The target was a type II bacterial toxin-antitoxin system ParE-like toxin domain-containing protein from Nitrososphaerota incertae sedis.

Target sequence: MWDADFDNLFRRQYKRLDSQLQKRVDDAVAEIVGSEDPTKLGEQKRGHLKHFYAYDLGRQYRIIYNISYNTKTIIFSNVGSHKQVYGKD

Starting nanobody, numbered sequentially along the chain: QVQLQESGGGLVQAGGSLRLSCAASGTRLRLSVTGWYRQAPGKEREFVATIGILGSTDYADSVKGRFTISRDNAKNTVYLQMNSLKPEDTAVYYCAVIKARSKGGLVRHFYWGQGTQVTVSS

Co-folded model of the target and the binder:
């Protein structure tokens, strides 16, 4: 069982989501923190972002998270549309 | 071991209010989806309300606007505020904790309390 840490940006992005997406995010966070291997639930990013994972929420929305093994904590950085999360995509 | 203790049920007249509580031990509600379900005599257990890890809520249509789910993470307790009660709300109310575990795939486990009786007289 992982602990969870939510960046301030993640919290602000979450508050802007509609209620249906907020429910999907809550379910996804529960799935990620309850997993034995959270790296299997998201697509690993590339390049200098290779320590981050993207969980697909559908509707081109995703959750960006990374894993602190030292503290056994999942760090949730961003949630939003592909454009809002990556800026170009 | 996850344990859930409901309280706050009882007999109330129609139009009245009750506040149900569910104290949890053996798990952190901060990291769980929690909810309330109810079962009237001769009927199947039905969904009432849930609250997610980040605070999103969902309600059955029959209780929207009258019931409010909330959670106190410091007390490890979830609440159901029930207002404008109707005889149709008479049931045993169950607290539920839903734990997601991924072991080669997503597995969800429901943990139930023993229930608390709510009786709404006309």
């Amino acid at each position: 069982m992982w602990d969870a840490d939510f960046d301030n940006l993640f919290r602000r992005q979450y508050k802007r989501l509609d209620s249906q997406l907020q429910k999907r995010v809550d379910d996804a966070v529960a799935e990620i923190v309850g997993s034995e291997d959270p790296t299997k639930l998201g697509e690993q990013k590339r390049g200098h972002l290779k320590h981050f994972y993207a969980y697909d929420l559908g509707r081109q929305y995703r959750i960006i998270y990374n894993i602190s093994y030292n503290t056994k904590t999942i760090i949730f950085s961003n949630v939003g549309s592909h454009k809002q999360v990556y800026g170009k995509d | 071991q996850v344990q859930l203790q409901e309280s706050g049920g009882g007999l109330v007249q129609a139009g009245g209010s009750l506040r149900l509580s569910c104290a949890a031990s053996g798990t952190r509600l901060r990291l769980s989806v929690t909810g309330w379900y109810r079962q009237a005599p001769g009927k199947e257990r039905e969904f009432v309300a849930t609250i997610g890890i980040l605070g999103s809520t969902d309600y059955a249509d029959s209780v929207k606007g009258r019931f409010t789910i909330s959670r106190d993470n410091a007390k490890n307790t979830v609440y159901l505020q029930m207002n404008s009660l109707k005889p149709e709300d008479t049931a045993v109310y169950y607290c539920a904790v839903i734990k997601a575990r991924s072991k080669g795939g997503l597995v969800r486990h429901f943990y139930w309390g023993q229930g608390t009786q709510v009786t709404v007289s006309s």

Every structure and binding outcome here was predicted by computation, and none was measured.

The first candidate combined the binder replacements Leu31→Phe in CDR1 and Ala100→Lys in CDR3, and it scored far below the starting nanobody. Leu31 had lightly touched the target's first four residues and Val33, while Ala100 had grazed target Glu31. The altered binder could not be placed reliably, and neither replacement could be blamed alone. The starting nanobody remained the parent sequence, the best design so far and the basis for the next candidate.

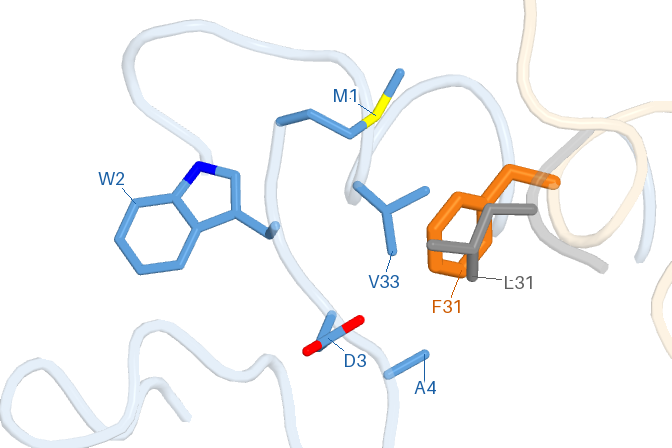
Leu31→Phe near target Met1, Trp2, Asp3, Ala4 and Val33, with the old side chain gray, the new one orange and target residues blue. The close-ups each come from a single predicted structure, whose polar contacts are dashed; the discussion ignores those that don't recur across predictions.

With Leu54→Asp in CDR2 and Arg101→Tyr in CDR3, the nanobody was far less likely to bind, by the model. Leu54 had rested against target Phe6, Phe10 and Tyr14, with a backbone hydrogen bond to target Asp26, whereas Arg101 had no consistent partner. No dependable complex emerged. Burying a carboxylate among aromatic rings would be costly, although the Arg101 replacement may also have contributed.

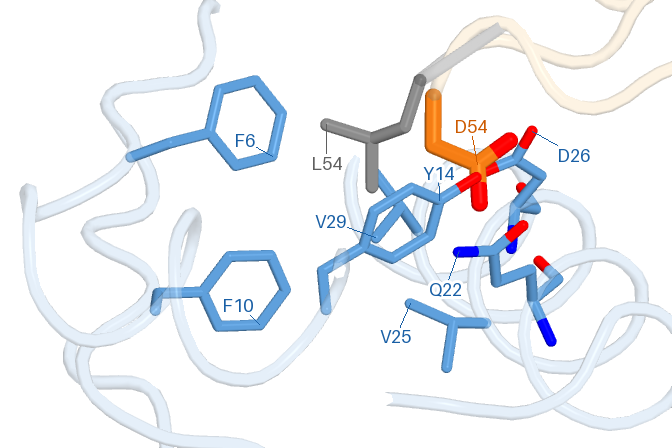
Leu54→Asp laid onto the parent's pose, near target Phe6, Phe10, Tyr14 and Asp26.

Leu54→Ile scored below the parent sequence. Isoleucine still met the three aromatic residues and also lay against target Asp26 and Val29, but the backbone hydrogen bond to Asp26 disappeared. The two side chains are isomers, so the difference probably lay in how their shapes seated the backbone.

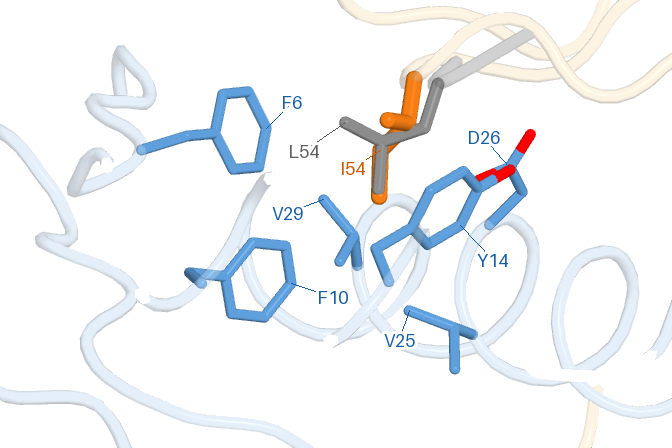
Leu54→Ile among target Phe6, Phe10, Tyr14, Asp26 and Val29.

Leu31→Lys made binding far less likely, by the model. Leucine's light contacts around the target's N-terminus gave way to an uncertain placement of the whole binder. Those contacts hardly explained so large a loss, and leucine may also have supported the shape of CDR1.

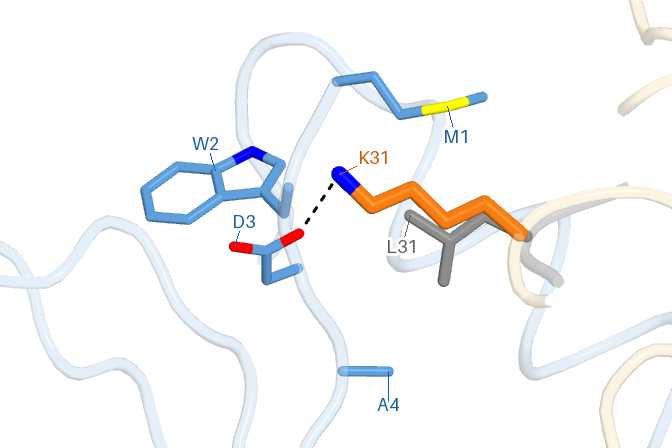
Leu31→Lys beside target Met1, Trp2, Asp3 and Ala4.

A candidate pairing Arg28→Pro in CDR1 with Ser56→His in CDR2 scored above the parent sequence. Position 28 exchanged a salt bridge with target Asp3 for packing against target Met1. Ser56 had touched target Gln22 and hydrogen-bonded to target Asp26 through both side chain and backbone. Histidine kept the backbone bond and spread across target Ser19, Gln22 and Lys23, while binder Asp58 lost its salt bridge to Lys23. Broader coverage of the helix, a stiffer CDR1 or both may have outweighed the lost polar contacts. Both replacements were carried forward.

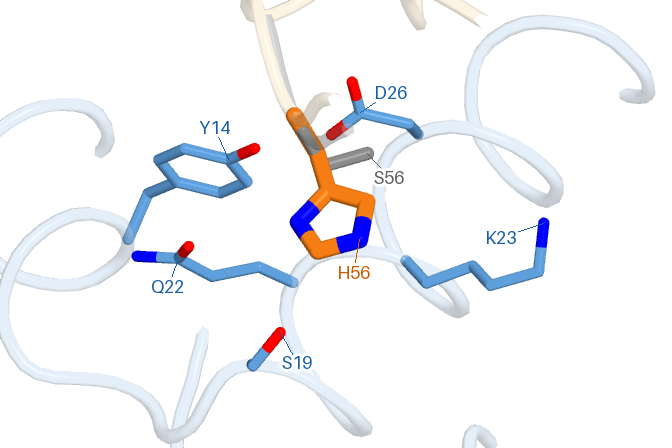
Ser56→His with target Ser19, Gln22, Lys23 and Asp26.

Against this new parent sequence, Leu31→Ala scored far below. Leu31 had been resting on target Met1, and the alanine variant had no well-defined position on the target. Alanine and lysine had each fared badly alone, as had phenylalanine in a pair, suggesting a need for a medium-sized aliphatic side chain.

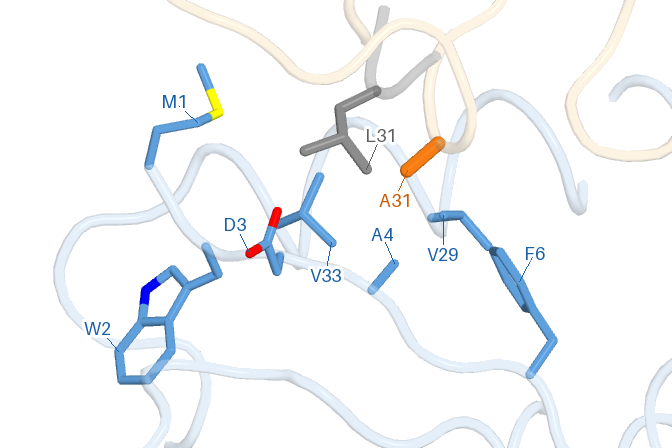
Leu31→Ala near target Met1, Trp2, Asp3, Ala4 and Val33.

By the model, Leu54→Arg left the binder far less likely to bind. The leucine that had fitted against target Phe6, Phe10 and Tyr14 became a long, charged side chain, and no convincing arrangement was found. This aromatic patch probably could not repay the cost of stripping water from a guanidinium group.

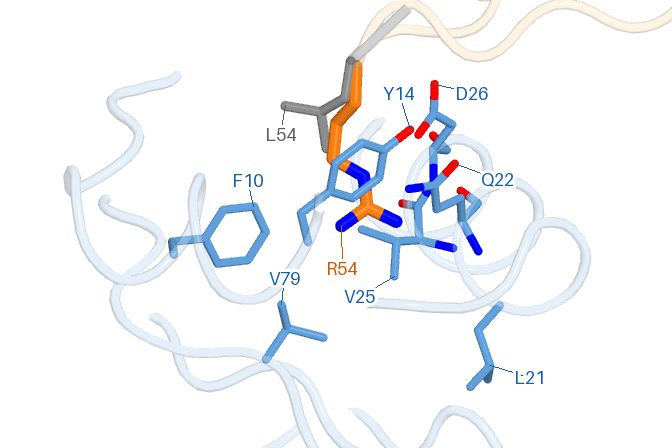
Leu54→Arg superimposed on the parent's pose, with target Phe10, Tyr14, Gln22 and Asp26.

Gly52→Tyr in CDR2 together with Arg108→Thr in CDR3 scored far below the parent sequence. Gly52 had only brushed target Asp26, and Arg108 had held no steady contact. The complex became uncertain, perhaps because a large ring crowded the approach of CDR2 to the helix, but this candidate could not separate the two effects.

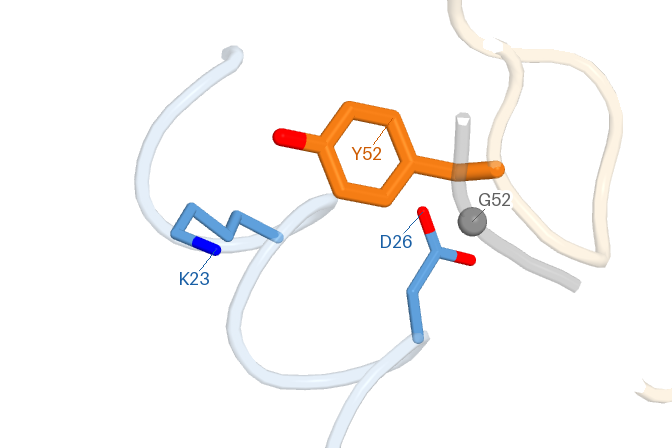
Gly52→Tyr beside target Lys23 and Asp26.

The Leu54→Tyr candidate was far less likely to bind, by the model. No reliable interface replaced leucine's contacts with the aromatic patch and target Asp26. An aromatic surface does not necessarily welcome another ring, and tyrosine's bulk and hydroxyl group were plausibly a poor match for the space.

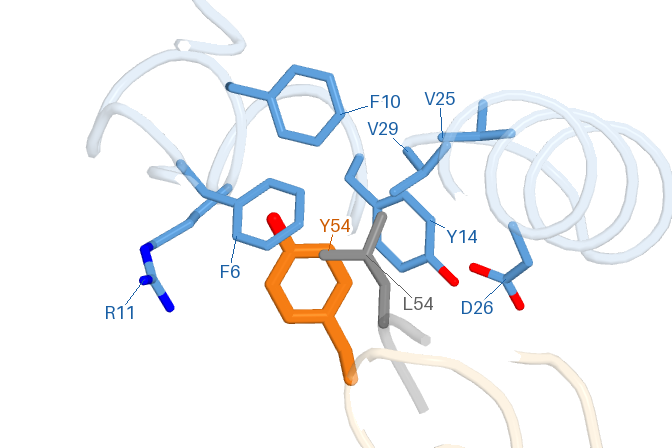
Leu54→Tyr among target Phe6, Phe10, Arg11, Tyr14 and Asp26.

Ser32→Gln in CDR1 scored above the parent sequence. Serine had made no lasting target contact, whereas the longer glutamine just reached target Met1. That may have extended the surface that binder Pro28 and Leu31 offered the methionine, though so light a touch did not fully explain the gain. Gln32 joined the parent sequence.

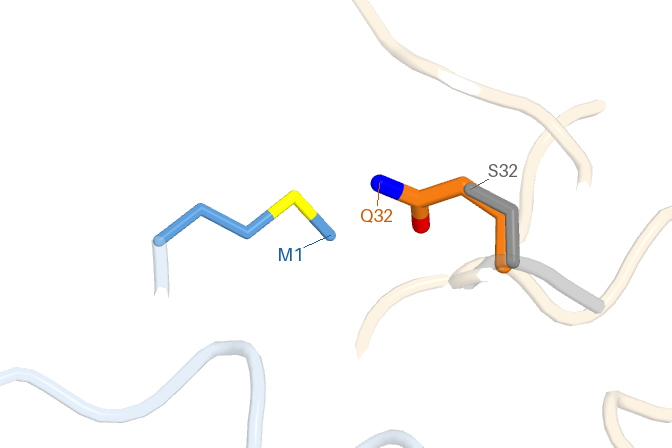
Ser32→Gln next to target Met1.

Ile53→Pro in CDR2 made the nanobody far more likely to bind, by the model. In the parent sequence, isoleucine had lain against target Phe6, Val29 and Ala30 and made a backbone hydrogen bond to target Asp26. Proline, which has no backbone NH to donate, gave up that bond and the Phe6 contact and nestled against Asp26, Val29 and Ala30. Binder His56 also gained packing against Asp26, and binder Arg108 no longer sat near the like charge of target Lys23. Proline's ring may have held CDR2 in a shape suited to the helix, with reduced repulsion as a further benefit. The replacement was kept.

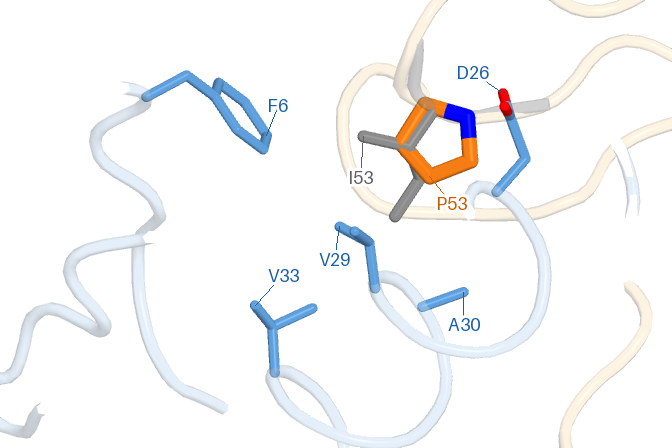
Ile53→Pro facing target Phe6, Asp26, Val29 and Ala30.

Gly104→Tyr in CDR3 scored about level with the updated parent sequence. Glycine's backbone hydrogen bond to target Glu31 was replaced by a hydrogen bond to the backbone of target Asp56 and packing against target Leu57. Meanwhile, binder Lys103 lost contact with target Leu41. The loop appeared to have traded one set of contacts for another of similar worth, and Gly104 was retained.

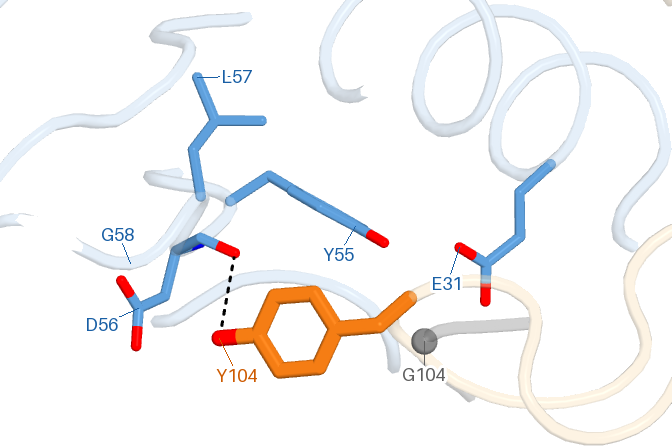
Gly104→Tyr with target Glu31, Asp56 and Leu57.

The binder replacement Val33→Glu in CDR1 scored far below the parent sequence. Valine had skimmed target Asp26, Asp27 and Ala30. Glutamate formed a salt bridge with target Lys23 but also approached the negative Asp27, and binder Arg108 again came close to Lys23. The two repulsions probably outweighed the attraction, since a new charge interacts with all its charged neighbours.

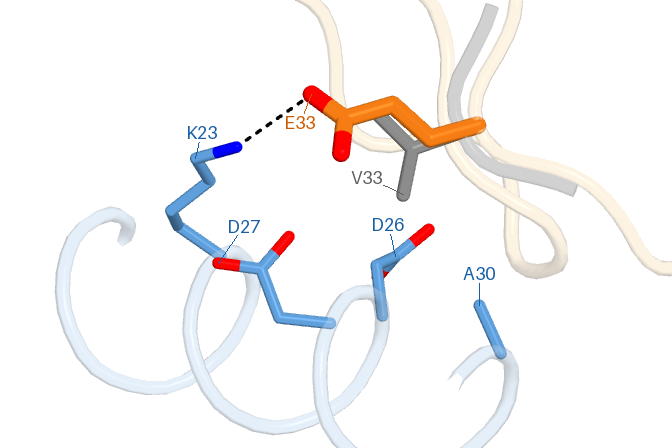
Binder Val33→Glu opposite target Lys23, Asp26, Asp27 and Ala30.

With Gly52→Asn, binding was far less likely, by the model. Where glycine had scarcely met target Asp26, asparagine pressed against it and hydrogen-bonded to both it and target Tyr14. Binder Leu31 gained contacts with target Asp3 and Ala4, as did binder Val33 with Asp26. However, binder Pro53 lost its packing against target Asp26 and Val29, and binder Gln32 left target Met1. The added side chain seemed to gain its hydrogen bonds by unseating its neighbour.

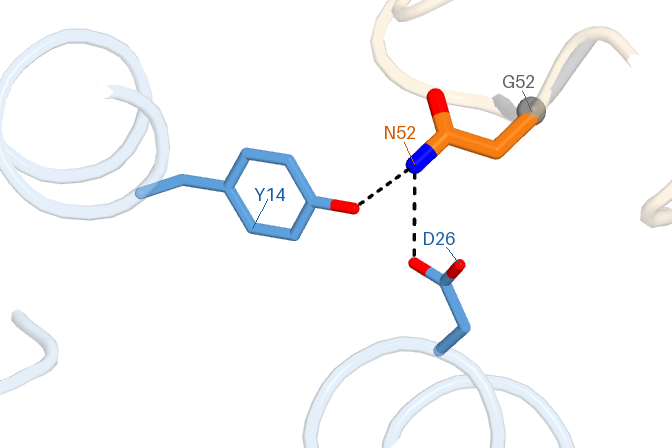
Gly52→Asn near target Tyr14 and Asp26, with the old binder laid onto the new pose.

Arg30→Ser in CDR1, combined with Leu54→Tyr, scored far below the parent sequence. Arg30 had formed a salt bridge with target Asp3, and Leu54 had occupied the aromatic patch. Without them, the binder's placement was unresolved. Tyrosine alone had already been damaging at position 54, so this result did not establish the value of the salt bridge.

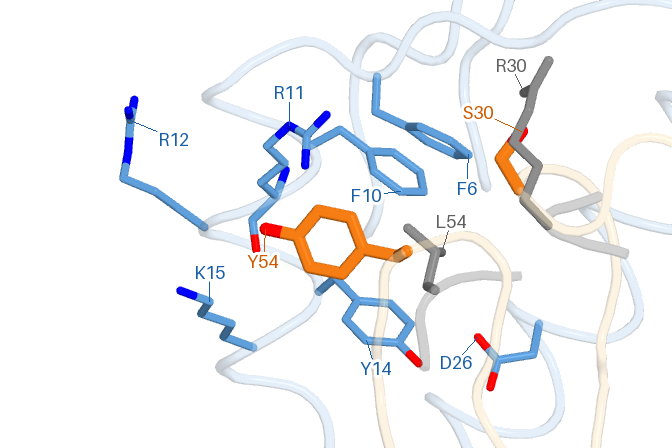
Leu54→Tyr and Arg30→Ser, shown with target Phe6, Phe10, Tyr14 and Asp26.

The Leu54→Val candidate was about as likely to bind as the parent sequence, by the model. Valine kept the three aromatic contacts and the backbone hydrogen bond to target Asp26, and added packing against Asp26 and target Val29. Elsewhere, binder Leu31 reached target Ala4 and binder His56 gained a backbone hydrogen bond to target Tyr14, while binder Gln32 lost target Met1. Valine and isoleucine both branch at the beta carbon, so the retained bond to Asp26 explained their different outcomes more plausibly than branching did, although they were tested in different parents. Leu54 stayed.

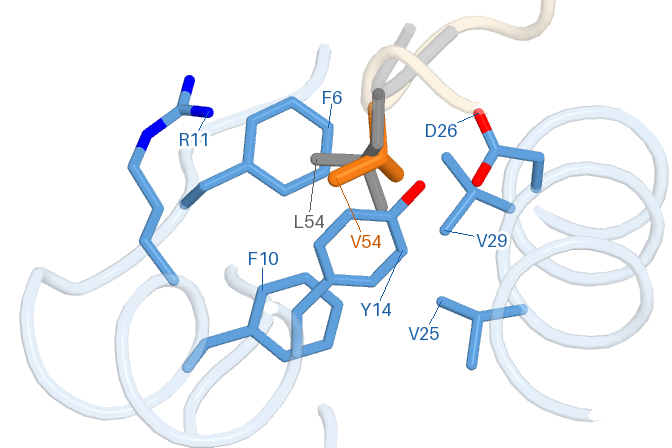
Leu54→Val among target Phe6, Phe10, Tyr14, Asp26 and Val29.

Gly52→Tyr, this time alone, scored far below the parent sequence. In place of glycine's faint touch on target Asp26, tyrosine lay against both target Lys23 and Asp26. Binder Leu54 gained packing against Asp26, and binder Asp58 and Arg108 formed salt bridges with target Lys23 and Asp27, respectively. Yet within CDR2, Pro53 left target Ala30, Gly55 lost its backbone hydrogen bond to Asp26, and His56 left target Gln22. As with asparagine, the new contacts apparently could not compensate for disturbing the loop's fit.

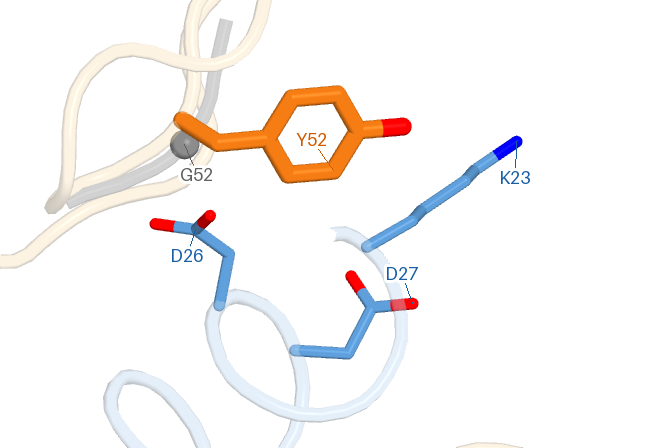
Gly52→Tyr with target Lys23, Asp26 and Asp27.

The best design overall carried Arg28→Pro, Ser32→Gln, Ile53→Pro and Ser56→His. It scored far above the starting nanobody, and its interface was predicted with confidence.

Final sequence: QVQLQESGGGLVQAGGSLRLSCAASGTPLRLQVTGWYRQAPGKEREFVATIGPLGHTDYADSVKGRFTISRDNAKNTVYLQMNSLKPEDTAVYYCAVIKARSKGGLVRHFYWGQGTQVTVSS

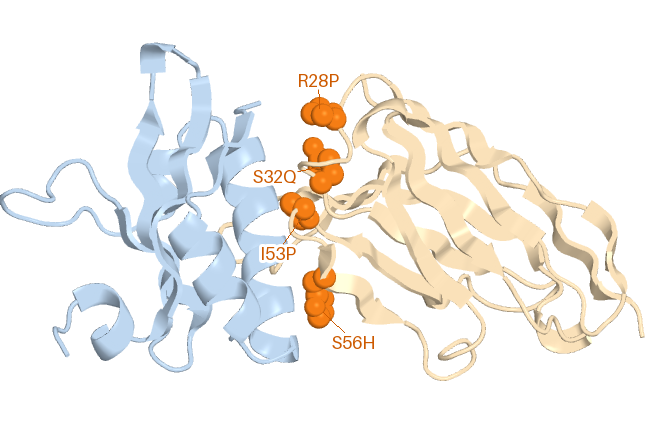
The whole final complex, with the target pale blue, the binder pale orange and the side chains that differ from the start as orange spheres.

Against this target, the predictions favored an interface centred on CDR2. Binder position 54 needed a compact aliphatic side chain, leucine or valine, against target Phe6, Phe10 and Tyr14. Proline suited position 53, facing target Asp26, Val29 and Ala30, and glycine was preferred at 52. The backbone of positions 54 to 56 hydrogen-bonded to target Asp26, while His56, favored jointly with Pro28, covered the adjoining helix surface. In CDR1, the preferred arrangement gathered Pro28, Leu31 and Gln32 around target Met1, with Arg30 paired to target Asp3. CDR3 added contacts from Ala100 and Gly104 to target Glu31 and from Lys103 to target Leu41, and it tolerated tyrosine at 104.

The predictions disfavored charged residues, tyrosine and, less severely, isoleucine at binder position 54, along with lysine or alanine at 31, glutamate at 33, and asparagine or tyrosine at 52. They favored preserving the close fit of CDR2 over adding hydrogen bonds or salt bridges that displaced it.